How does a small protein hold a surface made of exposed β-strands and a glycine-tipped tail? The strands mix greasy side chains with charged ones, while the tail offers an aromatic ring and bare backbone. That is the problem posed by this site on a ThiS family protein from Actinomycetes, and the binder is a helical minibinder of 94 residues.

Target sequence: MIAELRFFAAAADAAGTDTATVEVPQGATVEELAARVHDAVAPADPDRLTRVLGLCSFLVNGKHAEREAVLPDDPRVDVLPPFAGG

Starting binder: SEPARVRRVARKAAEHLSVLGAIKEPSEKDIDKQVSGIADALIKEGVITEKQKARAKEALDILVDLFLMQPQAGPPTVEDGLTVLSYVLRVARQ

All structures and changes in binding here come from computation, not experiment. Each candidate adds mutations to the reference, meaning the best design so far, and is compared with it. At the outset, the binder's third helix lies against the target's Ser57, Leu59, His64 and Phe83, while its fourth reaches Phe8, Leu80 and the tail.

Q: What is the predicted binding consequence of Q72K+R90Y?

A: Improvement, and a large one. In the fourth helix, Arg90 touches the target's Phe8, forms a salt bridge with Asp18 and hydrogen-bonds to the Phe7 backbone. Tyr90 gives up those polar links and lies against Arg6 and Phe8, plausibly good partners for a flat ring. Loop position 72 has no lasting contact as glutamine or lysine, but neither mutation is tested alone. This candidate becomes the reference.

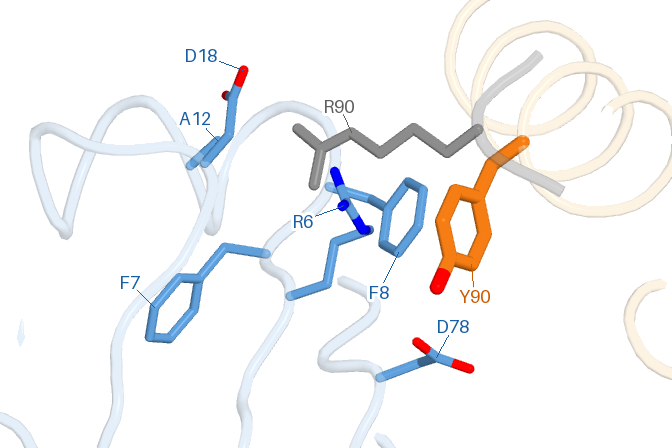
R90Y near the target's Arg6, Phe8 and Asp18, with the old side chain gray, the new one orange and target residues blue. Each close-up shows one of several predicted models, with close polar atoms joined by dashes; only those that persist from model to model count as bonds in the text.

Q: Would you expect Q70E to push affinity up or down?

A: Neither way, the prediction suggests. In the loop after the third helix, glutamate keeps glutamine's contact with the target's Pro82 and its hydrogen bond to the Phe83 backbone. The similar shape seems to suffice, and the reference stands.

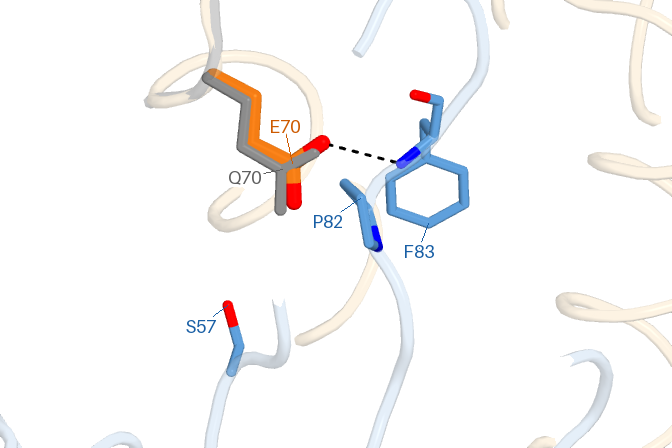
Q70E beside the target's Pro82 and Phe83.

Q: Is L63M predicted to be favourable or unfavourable for binding?

A: Favourable. From the third helix, Leu63 touches only the target's Phe83, whereas Met63 also reaches Leu80. A longer, flexible chain probably fills this greasy space better. The binder's Gln70 gains contact with Phe83, although its Tyr87 loses a hydrogen bond to the target's Asp78. The mutation is carried forward.

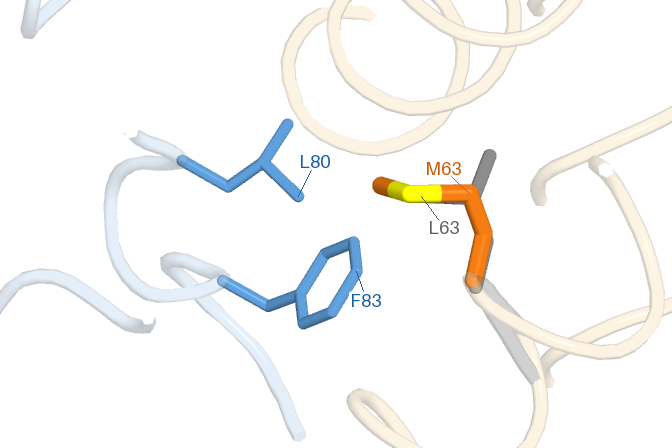
L63M with the target's Leu80 and Phe83.

Q: In what direction, if any, would S86Y move modelled binding?

A: Downward. Ser86, in the fourth helix, only grazes the target's Phe8 and Ala9, and tyrosine merely brushes Phe8. The binder's Leu66 gains the target's Leu59, but Thr83 and Tyr87 lose hold of the target's Pro81 and Leu80, respectively, suggesting that the ring nudges its helix aside. Serine stays.

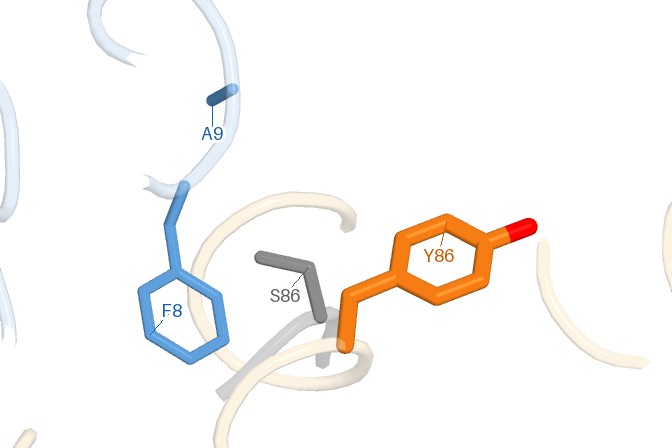
S86Y next to the target's Phe8 and Ala9.

Q: How does predicted affinity change with Q70W?

A: It falls. Tryptophan touches the target's Pro82, Phe83 and Gly86, but glutamine's hydrogen bond to the Phe83 backbone disappears. Extra surface apparently cannot replace that bond, so Gln70 remains.

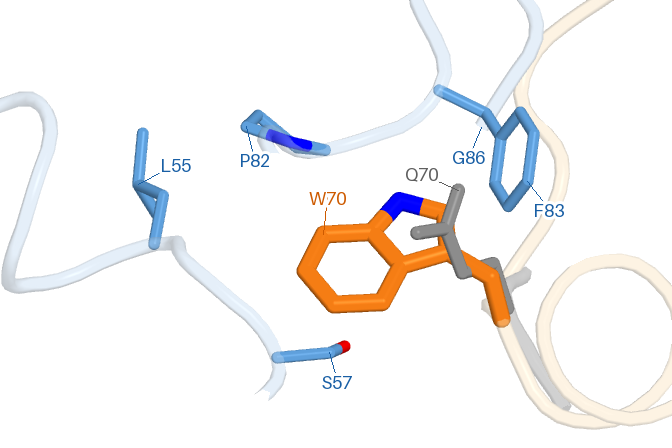
Q70W among the target's Pro82, Phe83 and Gly86.

Q: What verdict describes the computed effect of M69N on binding?

A: None. Met69, at the end of the third helix, rests against the target's His64, while asparagine finds no regular partner. That contact seems to be worth little, and the reference is unchanged.

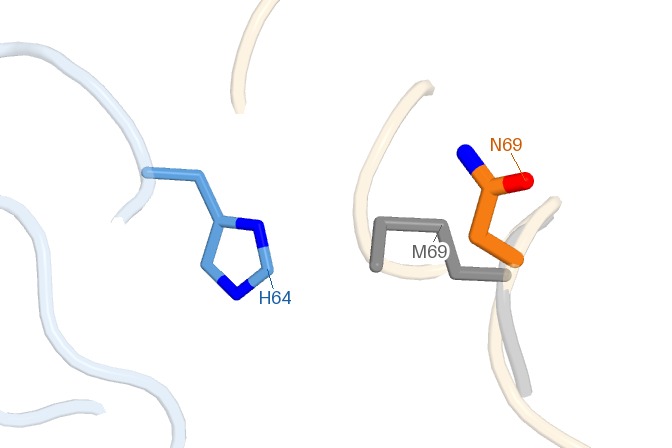
M69N near the target's His64.

Q: What is your view of D80E: does predicted affinity go up or down?

A: Neither, it seems. From the fourth helix, Asp80 touches the target's Phe83 and Ala84 and hydrogen-bonds to the backbone of Ala84 and Gly85. Glutamate keeps Phe83 and the Gly85 bond but releases Ala84. The binder's Leu66 and Phe67 gain contacts while Gln70 loses one, so the changes may cancel. Asp80 stays.

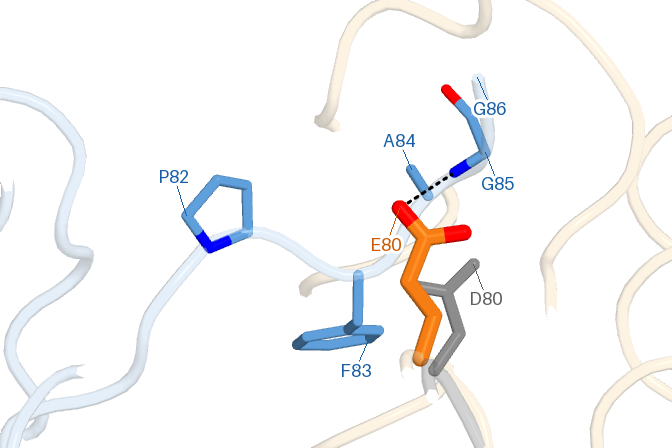
D80E along the target's tail, from Pro82 to Gly86.

Q: Does the prediction make F67I+D80N favourable or unfavourable?

A: Unfavourable. In the third helix, Ile67 keeps phenylalanine's contact with the target's Phe83 and adds Ala84. Asn80, however, loses both of aspartate's backbone hydrogen bonds, and the binder's Gln70 loses its own. A looser grip on the tail is a likely cause, though the blame cannot be divided between the mutations. Neither is kept.

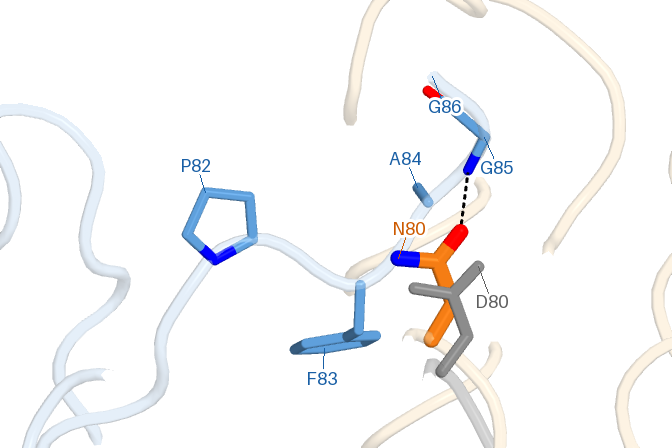
D80N beside the target's Phe83, Ala84 and Gly85.

Q: Which way, if at all, is M63E expected to move binding?

A: Steeply downward. No reliable bound arrangement emerges, so new contacts cannot be described. Met63 sits against the target's Leu80 and Phe83, where a carboxylate would presumably shed water without finding a polar partner. Methionine stays.

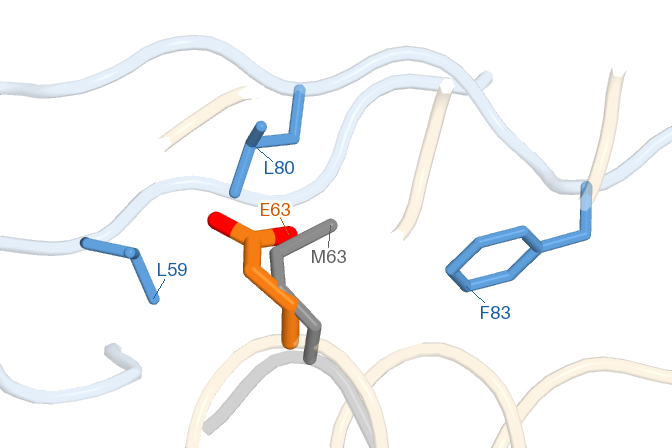
M63E overlaid on the reference pose, with the target's Leu59, Leu80 and Phe83.

Q: What happens to predicted affinity with F67Y?

A: It holds steady. Either ring lies against the target's Phe83, and the added hydroxyl finds no hydrogen bond to the target. The reference keeps phenylalanine.

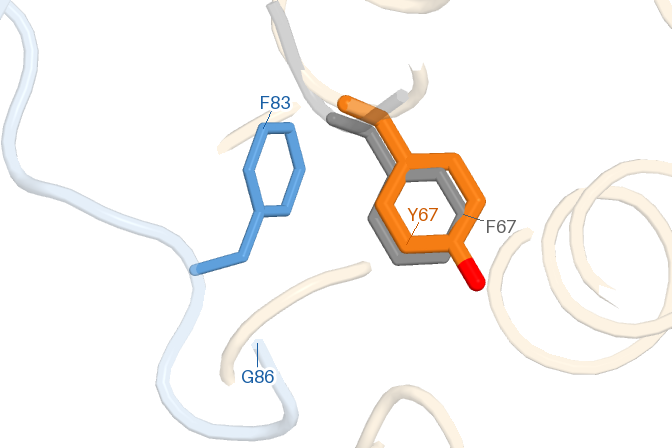
F67Y with the target's Phe83 and Gly86.

Q: What change in binding is modelled for S86E?

A: None. Glutamate turns serine's glancing approach into real contact with the target's Phe8 and a hydrogen bond to the Ala9 backbone. The cost of drawing a charge out of water may offset these gains. Ser86 remains.

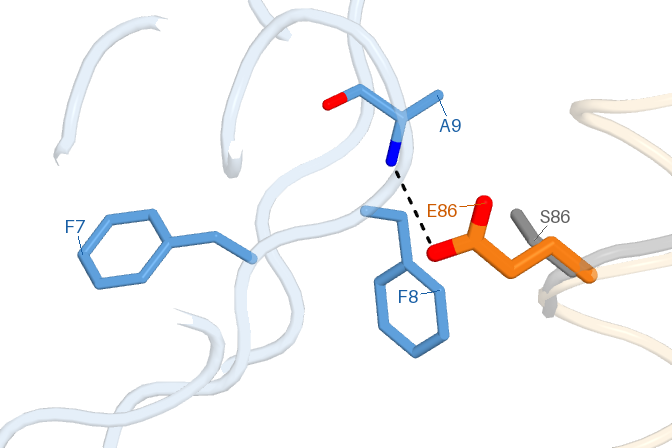
S86E by the target's Phe7, Phe8 and Ala9.

Q: Would you say F67Y+Y90E raises or lowers computed affinity?

A: It lowers it. Tyr67 still touches the target's Phe83 and is neutral alone, which points to Y90E. In the reference, Tyr90 lies against the target's Arg6 and Phe8 and hydrogen-bonds to Arg6. Glutamate touches both and forms a salt bridge with Arg6, but the binder's Tyr87 loses the target's Leu80. The ring appears more valuable than the charge pair, and the candidate is dropped.

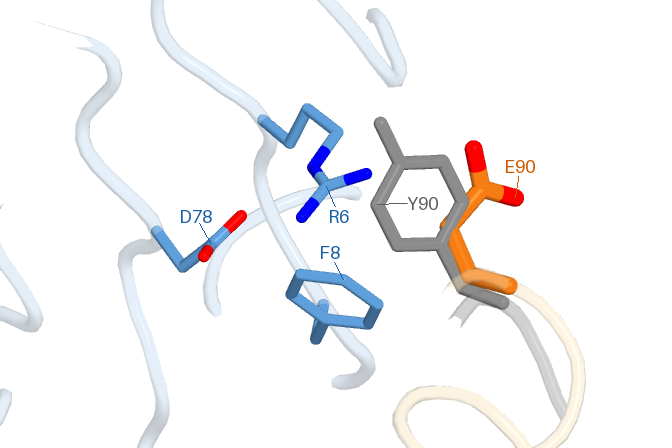
Y90E near the target's Arg6, Phe8 and Asp78.

Q: Should Q70F+D80Q be favourable or unfavourable for modelled binding?

A: Strongly unfavourable. Phe70 lacks glutamine's bond to the target's Phe83 backbone and only skims Ser57 and His64. Gln80 bonds to that backbone instead, but abandons Ala84 and Gly85. The loss at position 70 echoes Q70W, though either mutation could contribute. Both are discarded.

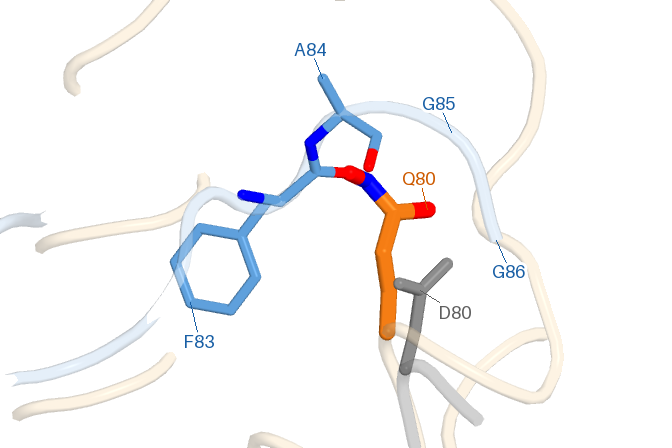
D80Q alongside the target's Phe83 through Gly86.

Q: In which direction, if any, does L66F+P71F shift predicted binding?

A: Far downward. In the third helix, Leu66 touches the target's Ser57 and His64, while Phe66 trades His64 for Leu80 and Phe83. In the loop, Pro71 just grazes the target's Gly86, and Phe71 makes no persistent contact. The binder's Ile62, Thr83 and Tyr87 lose the target's Leu59, Pro81 and Leu80, respectively. The ring at 66 may wedge the surfaces apart, or losing proline may reshape the loop. The reference stands.

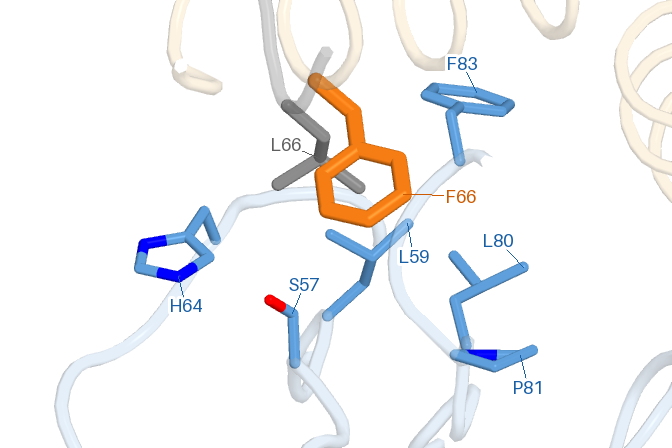
L66F amid the target's Ser57, His64, Leu80 and Phe83.

Q: How does predicted affinity respond to S86W?

A: It falls sharply. Despite its size, tryptophan makes only faint contact with the target's Phe8 and loses serine's slight touch on Ala9. These contacts do not explain so large a drop, though poor room for a rigid ring would fit both this and S86Y. Serine is retained.

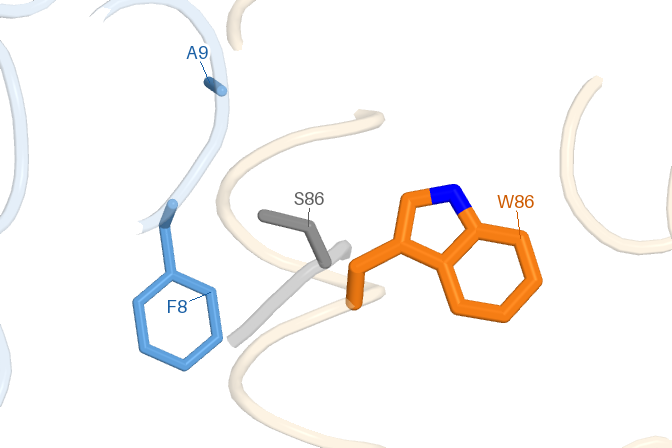
S86W adjacent to the target's Phe8 and Ala9.

Q: What is the computed binding consequence of D80K?

A: Improvement. Lysine gives up aspartate's links to the target's Ala84, touches Phe83 and Gly85, and keeps the Gly85 backbone bond. The binder's Leu17 and Leu66 gain Phe83, and its Phe67 gains Ala84. Glutamate makes the same direct contacts without benefit, so the difference may lie in the surrounding fit, or in a positive charge near the target's terminal carboxylate. This candidate becomes the reference.

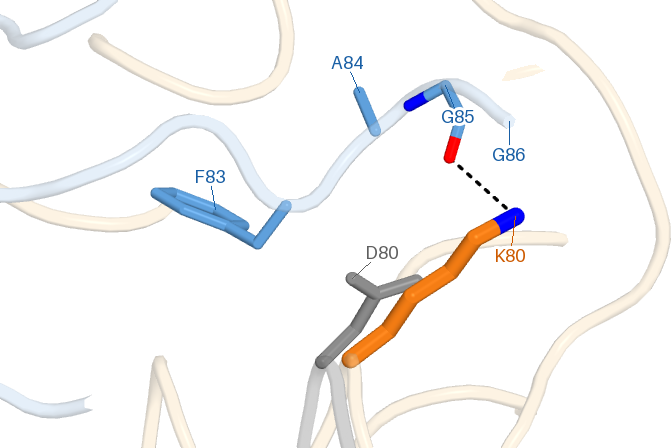
D80K with the target's Phe83, Ala84, Gly85 and Gly86.

The best design overall combines L63M+Q72K+D80K+R90Y. It is predicted to bind far better than the starting design, with a confidently modelled interface.

Final binder: SEPARVRRVARKAAEHLSVLGAIKEPSEKDIDKQVSGIADALIKEGVITEKQKARAKEALDIMVDLFLMQPKAGPPTVEKGLTVLSYVLYVARQ

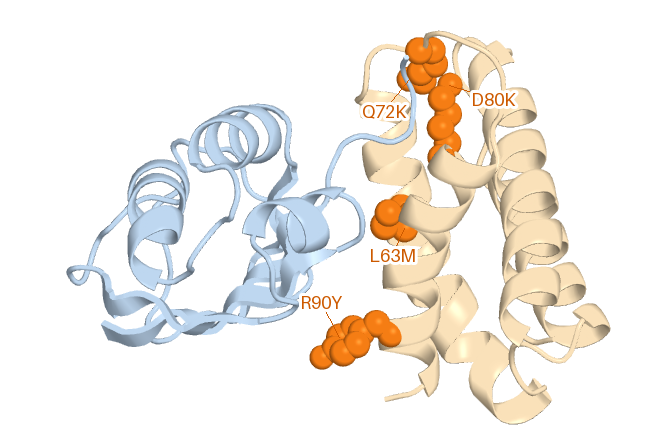
The whole final complex, with the target pale blue, the binder pale orange and side chains that differ from the start as orange spheres.

What does this target want? The predictions favor a largely nonpolar cradle for its Phe83, built from binder residues including Leu17, Met63, Leu66, Phe67 and Val84. Methionine suits position 63, where it also reaches the target's Leu80, and either phenylalanine or tyrosine serves at 67. Across the strands, the binder's Ile62 and Tyr87 cover the target's Leu59, with Tyr87 also meeting Phe8 and Leu80, and the favored design sets a tyrosine at 90 against Arg6 and Phe8.

Along the target's tail, the predictions favor backbone hydrogen bonds: glutamine or glutamate at binder position 70, lysine at 80, and the main chain of Ala73. Position 69 looks forgiving. They argue against a carboxylate at 63, large rings at 70 or 86, the paired phenylalanines at 66 and 71, and probably trading the ring at 90 for an acid.